Editing a nanobody against a TOBE domain-containing protein

The target is a TOBE domain-containing protein: MGEANFLPAKVSRTAGDEAEVETALGRAVLPAAAFVSGSPVDGQAVTLCIRPEHFRSAQADEPTVSLGRGRITGSAFFGTHHRCHVAADGMVLTAHLPQTETPDVGAELDLRLTADSIVVLQDGAGV

The starting nanobody, numbered sequentially along its chain, is: QVQLQESGGGLVQAGGSLRLSCAASGNISSIIMMGWYRQAPGKEREFVAAIVLESLTTYADSVKGRFTISRDNAKNTVYLQMNSLKPEDTAVYYCASNNPAYWGQGTQVTVSS

The predicted pose of the binder on its target:
């Protein structure tokens, strides 16, 4: 499914209107508002839902959150964008890069998003 | 930005059914999740149901088996089918999209015994 990423995570810390989560990519700080069914809970297993087209470059003018770095393992050109597979610690994510980029297999990619591009599903989500 | 408009609320007897609608407009390509939350007088707003990435559904335990969320992608509209309604389902129901968290104005559902 090239249209969605489901990234397992665990809430490692809650503070105010934010929560820190741990994923295969490392730690990231997310707004509590991203949590769909309720406030974040320390130790809770959750899933981050991310569209491949919402990843941003490090040069973006808007504030972004880094989920961590992964390595490009494959790339295909789809006319308007490159669809890339990015591996990290035993998992693979799909990211769309602009057609103006030249994704190199083997290069590292900092996986960044605006905080409002991440949705967190808590335990009990259906499929 | 995203605008959300709810409809379909009303008065219904216990055991009855209602269907709520939430139409989204504006920058709809940014939407990852649409969902329903409710707030009864004197209580905190609580989660009811959500649909994520056009197909993944999740429900609060109190409504599982009675409520069904669905989406019509062509209309950018989410529905909440509410069956076997109980007096404790009485609340204002809000449609929301999280991140940015956009909220509709709410629609009243009243379930009489």
């Amino acid at each position: 499914m090239g249209e969605a990423n489901f990234l397992p995570a665990k809430v490692s810390r809650t503070a105010g209107d934010e929560a820190e989560v741990e994923t295969a990519l490392g730690r990231a700080v997310l707004p509590a508002a991203a949590f769909v069914s309720g406030s974040p809970v320390d130790g809770q297993a959750v899933t981050l839902c991310i569209r491949p087209e919402h990843f941003r470059s490090a040069q973006a003018d808007e504030p972004t959150v880094s989920l961590g770095r992964g390595r490009i393992t494959g790339s295909a050109f789809f006319g308007t964008h490159h669809r890339c597979h990015v591996a990290a610690d035993g998992m693979v994510l799909t990211a769309h890069l602009p057609q103006t980029e030249t994704p190199d297999v083997g290069a590292e990619l900092d996986l960044r998003l605006t905080a409002d591009s991440i949705v967190v599903l808590q335990d009990g989500a259906g499929v | 930005q995203v605008q959300l408009q709810e409809s379909g609320g009303g008065l219904v007897q216990a055991g009855g059914s209602l269907r709520l609608s939430c139409a989204a407009s504006g920058n709809i390509s940014s939407i990852i999740m649409m969902g329903w939350y409710r707030q009864a007088p004197g209580k905190e707003r609580e989660f009811v149901a959500a649909i994520v990435l056009e197909s993944l559904t999740t429900y609060a335990d109190s409504v599982k088996g009675r409520f069904t969320i669905s989406r019509d992608n062509a209309k950018n509209t989410v529905y909440l089918q509410m069956n076997s309604l109980k007096p404790e389902d009485t609340a204002v129901y809000y449609c929301a999209s999280n991140n940015p968290a956009y909220w509709g104005q709410g629609t009243q559902v009243t379930v009489s015994s």

All structures and binding outcomes here are computed, not measured.

The first mutant combines S30L, I31D and M33Y in the binder's CDR1 loop. S30 grazes target H54, the I31 backbone hydrogen-bonds to target R51, and M33 rests against target V36 and V119. Does predicted binding go up, go down or stay flat? Down, sharply. No reliable pose emerges, and no single edit can be blamed.

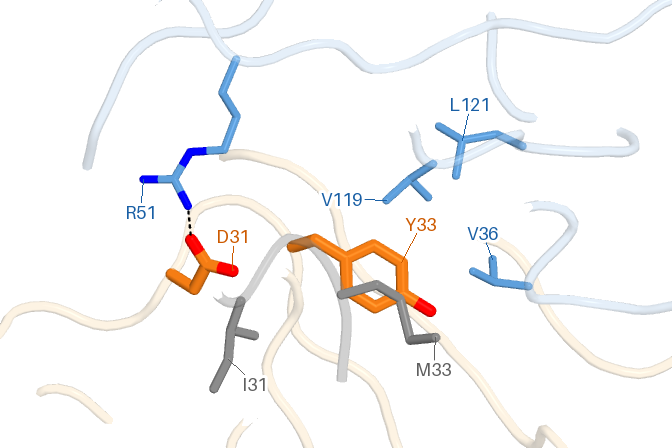
M33Y and I31D near target V36, R51 and V119, with old side chains gray, new ones orange and target residues blue. Here and below, any dashes link polar atoms that lie close in one sampled model; the description keeps to bonds found in a majority of the models.

Binder S29, also in CDR1, only brushes target H54. How is predicted binding affected by S29D? Positively, and this mutant becomes the incumbent, the best design so far. D29 hydrogen-bonds to target H54 through its backbone, so the aspartate may help indirectly, by settling the loop's shape.

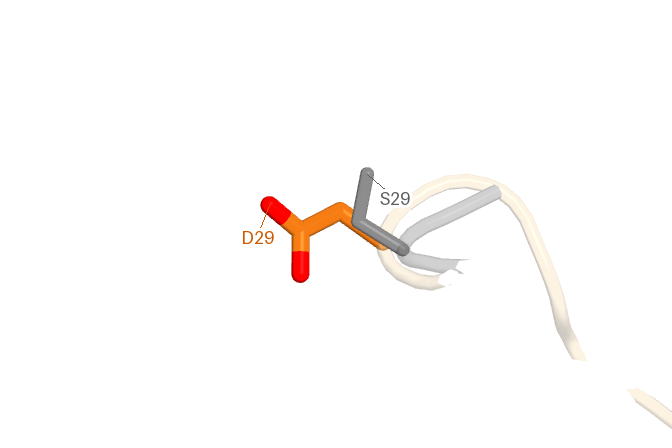
S29D, with no target residue near enough to draw.

Binder V52, in CDR2, sits against target C49, V119 and L121. Is the target expected to be bound less tightly after V52M? Yes, far less tightly, with no dependable pose. Methionine is still hydrophobic, but it is probably too long for a spot that compact valine fits.

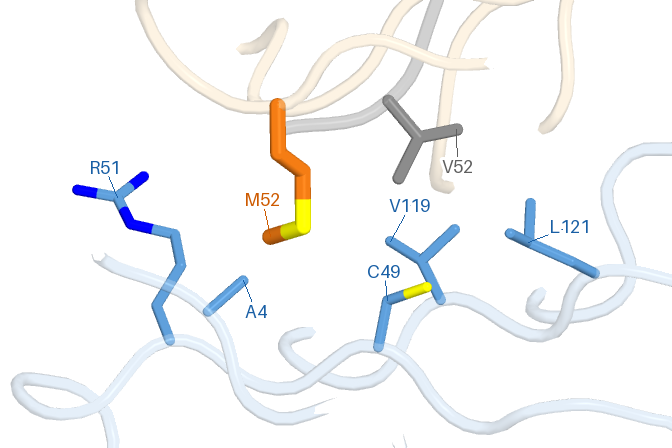
V52M beside target C49, V119 and L121.

The edit I32H replaces a CDR1 residue that touches target H54, S117, I118 and V119. Is this version predicted to be a better binder than the incumbent? No, a much poorer one. H32 keeps target S117 and V119 and hydrogen-bonds to the D116 backbone, but binder I31 loses its bond to target R51, and binder M33 loses target V119. A polar ring here seems to unsettle its neighbours.

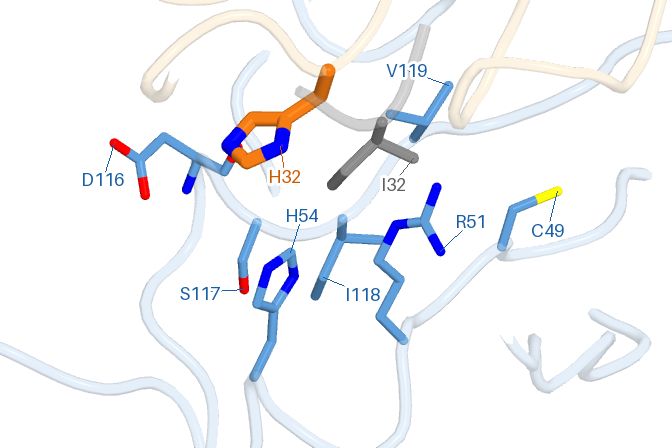
I32H among target H54, D116, S117 and V119.

Binder T58, in CDR2, leans on target A125. Is the T58N mutant predicted to be worse at binding than the incumbent? Yes, far worse. It cannot be placed with confidence, and that one modest contact does not explain so large a drop.

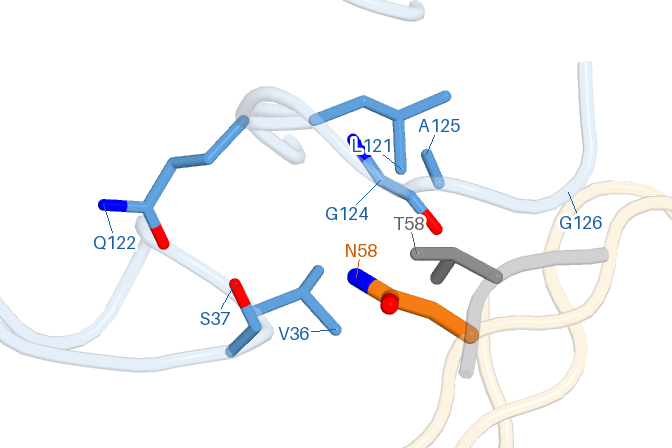
T58N near target L121, A125 and G126.

Now take S30P, I32T and V52A together. Binder S30 skims target H54, binder I32 meets H54 and target S117 through V119, and binder V52 meets target C49, V119 and L121. Is modelled binding up, down or flat? Far down, without a convincing pose. Shrinking two hydrophobic side chains could hollow out the interface, though proline might also distort CDR1.

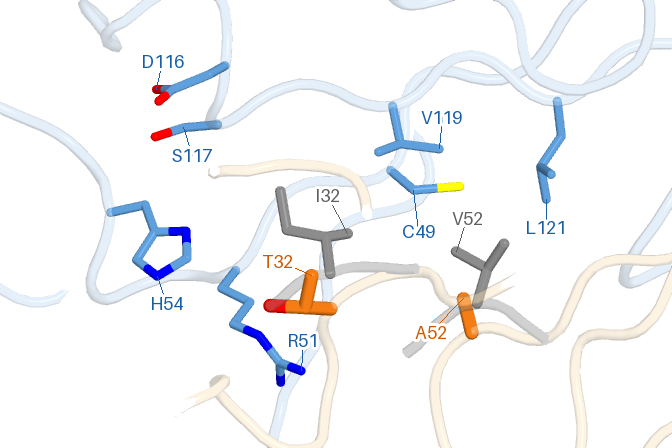
I32T and V52A laid onto the earlier design's pose, near target C49, H54, V119 and L121.

Another mutant joins I32Y, A50Y and N99M. Binder I32 lies against target H54 and S117 through V119, A50 in CDR2 grazes target V36, and N99 in CDR3 touches target D116. How does computed binding respond? Very negatively, and no trustworthy pose remains. Two bulky tyrosines may crowd the interface, but the edits cannot be separated.

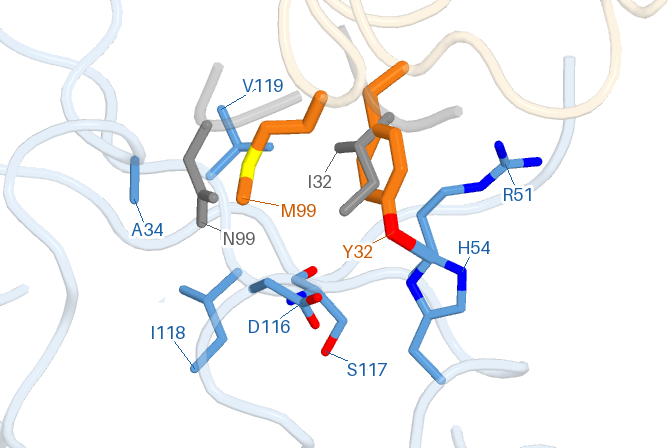
I32Y and N99M near target A34, H54, D116 and V119.

Binder L53, in CDR2, nestles among target A4, F6, C49 and R51. Should we expect a looser hold after L53K? Yes, much looser, with no reliable pose. Lysine would bring a positive charge into a largely nonpolar patch beside an arginine, which is probably costly on both grounds.

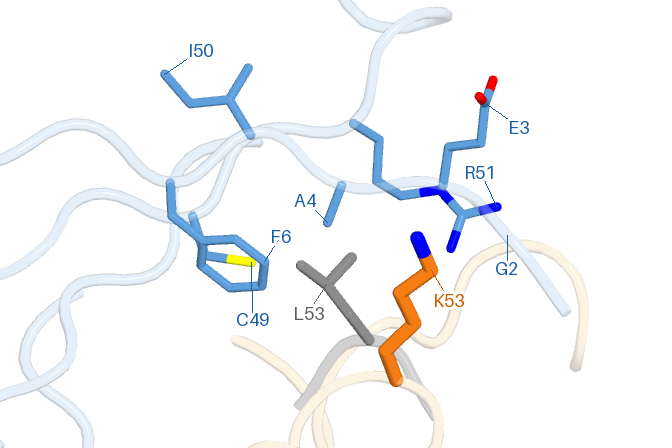
L53K beside target A4, F6, C49 and R51.

Further along CDR2, binder L56 covers target F6 and L121. Does L56E make a better binder than the incumbent in the prediction? No, a far poorer one, whose placement is uncertain. A carboxylate likely gives up water here and gets little back from those greasy side chains.

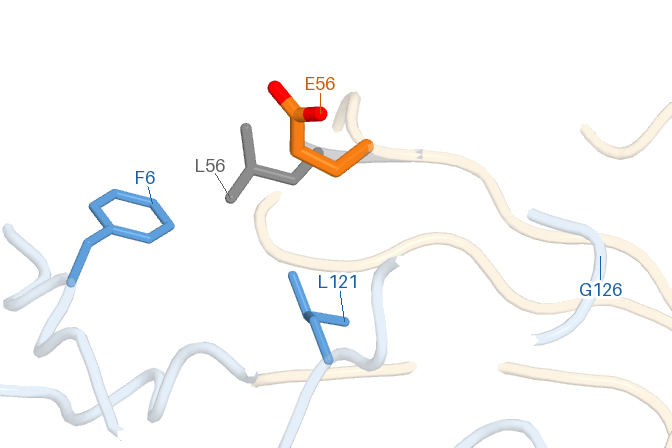
L56E beside target F6 and L121.

Binder P100, in CDR3, makes no lasting contact with the target. Is the P100K mutant computed to bind worse than the incumbent? No, better, and the edit is carried forward alongside S29D. K100 lies against target A33 and hydrogen-bonds to the F35 backbone, while binder N98 gains a bond to the backbone of target D116. Lysine's reach may help, as may freeing the loop from proline.

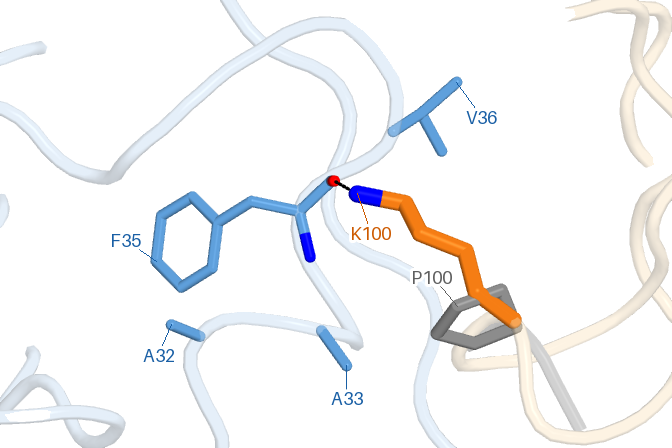
P100K near target A33, F35 and V36.

Next door, binder N99 touches target D116. Up, down or flat: where does N99S send predicted binding? Flat, so the incumbent stays. S99 retains target D116, adds A34 and hydrogen-bonds to the A115 backbone, yet these additions bring no clear benefit.

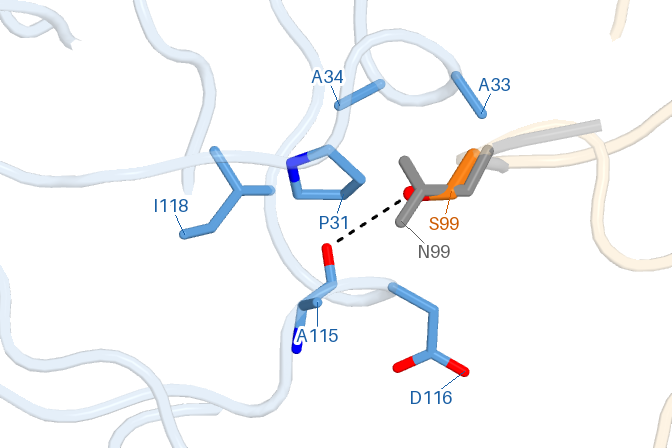
N99S near target A34, A115 and D116.

Suppose the same binder asparagine, still against target D116, becomes leucine. How is modelled binding affected by N99L? It isn't, really, and the edit is dropped. L99 spreads across target P31, A33, A34, A115 and D116, so touching more of the target need not improve a design.

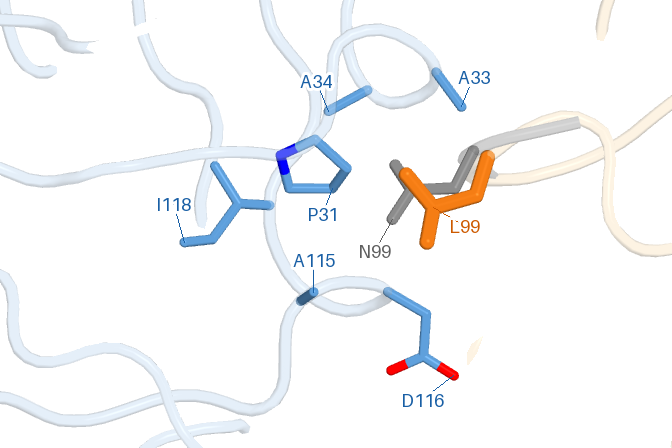
N99L among target P31, A33, A34, A115 and D116.

Consider L56I, T58R and N99S together. In the incumbent, L56 rests on target L121, T58 only skims target V36, L121 and A125, and N99 touches target D116. Is the target predicted to be held less tightly? No, more tightly, and all three edits are kept. I56 contacts target F6 and L121, R58 brushes target L121, Q122 and D123, and S99 meets target A34 and D116. Since N99S alone is neutral, the CDR2 edits plausibly contribute, but neither is tested by itself.

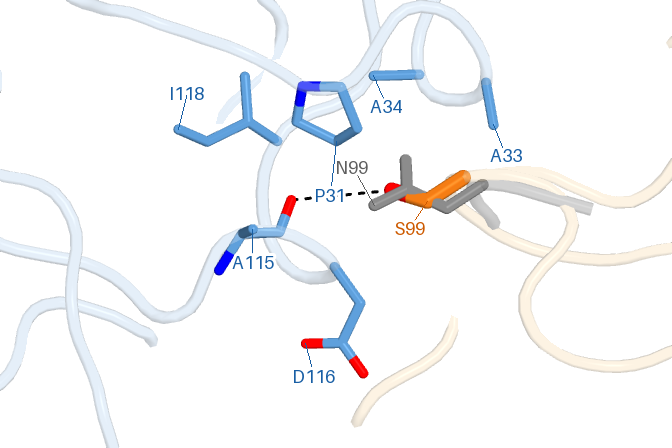
The N99S edit of this mutant, near target A34, A115 and D116.

Now come A50M, K100Y and Y102H. Binder A50 grazes target V36, binder K100 touches target A33 and bonds to the F35 backbone, and Y102 in CDR3 hydrogen-bonds to target D116. Is this expected to be a better binder than the incumbent? No, a much poorer one. M50 settles against target V36 and Y100 keeps target A33, but both hydrogen bonds vanish. Despite some new contacts elsewhere, binder D29, F47 and V52 also lose target H54, V36 and C49, respectively. Lost bonds and a shifted fit may share the blame.

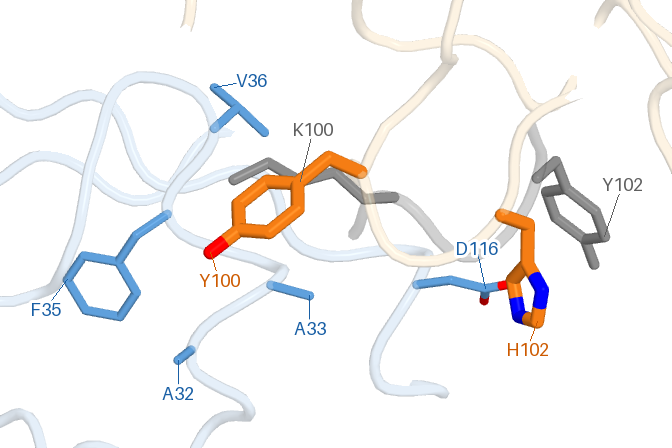
K100Y and Y102H near target A33, F35 and D116.

Binder I28, in CDR1, has no persistent target contact. Is the I28V mutant worse than the incumbent in predicted binding? No, it is about equivalent, and I28 stays. Valine also stays clear of the target, which probably explains the indifference.

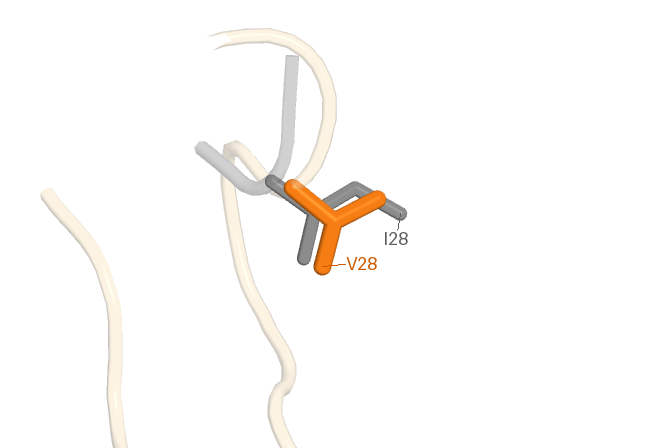
I28V, with no target residue within drawing range.

Binder S55, in CDR2, lightly touches target M1. With S55D, is computed binding up, down or flat? Flat, and the incumbent stands. D55 finds no steady partner, binder E54 picks up target M1, and binder I31 loses its backbone bond to target R51. These shifts may roughly cancel.

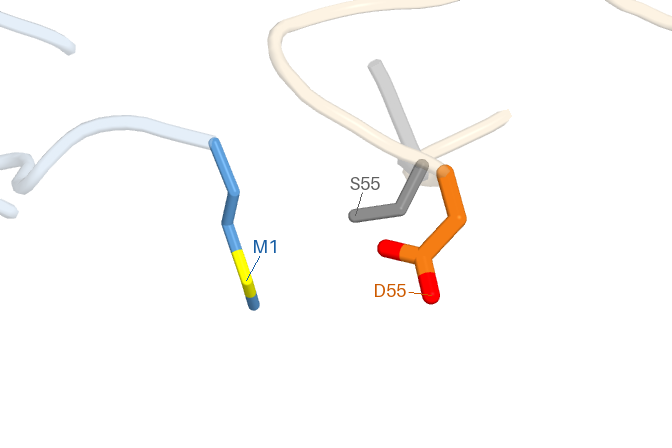
S55D near target M1.

Binder S99 now sits against target A34 and D116. What does S99V do to predicted binding? It lowers it, so serine stays. V99 keeps both partners and adds target A33, so contacts do not explain the decline. Because the larger leucine is tolerated in an earlier design, branching next to the backbone is a likelier cause than size or hydrophobicity.

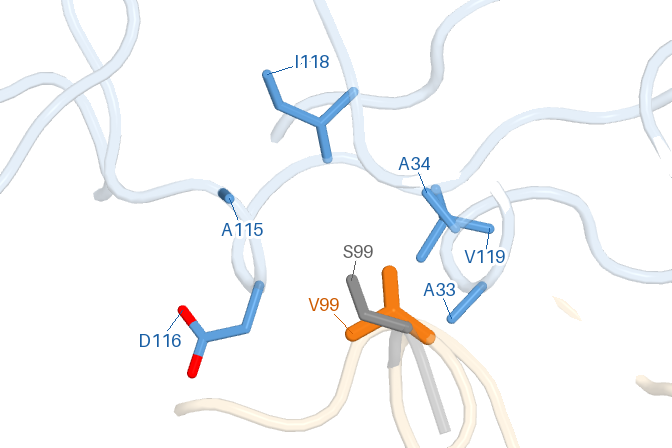
S99V near target A33, A34 and D116.

The best design carries S29D, L56I, T58R, N99S and P100K, and is predicted to bind far better than the start, with a confidently modelled interface: QVQLQESGGGLVQAGGSLRLSCAASGNIDSIIMMGWYRQAPGKEREFVAAIVLESITRYADSVKGRFTISRDNAKNTVYLQMNSLKPEDTAVYYCASNSKAYWGQGTQVTVSS

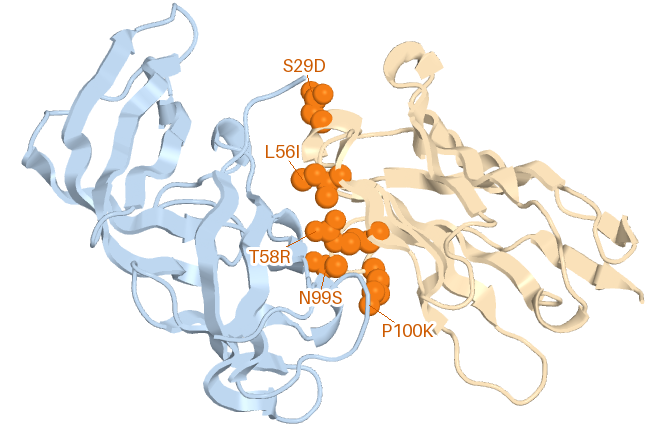
The whole final complex, with the target pale blue, the binder pale orange and side chains that differ from the start as orange spheres.

What, then, does this target want? The predictions favor a closely fitted hydrophobic centre: binder I32 and M33 on target V119, compact V52 against target C49, V119 and L121, and binder L53 and I56 around target F6. The binder's aromatic framework residues Y37 and F47 hold target V36, and its acidic E54 forms a salt bridge with target R51, though no edit tests these three.

Around that centre, the predictions favor hydrogen bonds: from the backbones of binder D29 and I31 to target H54 and R51, from binder N98 and Y102 to target D116, and from the binder's long K100 to the backbone of target F35. Binder position 99 accepts asparagine, serine or leucine more readily than valine. Above all, the predictions argue against lysine at binder position 53, glutamate at 56, the longer methionine at 52, histidine at 32 and asparagine at 58.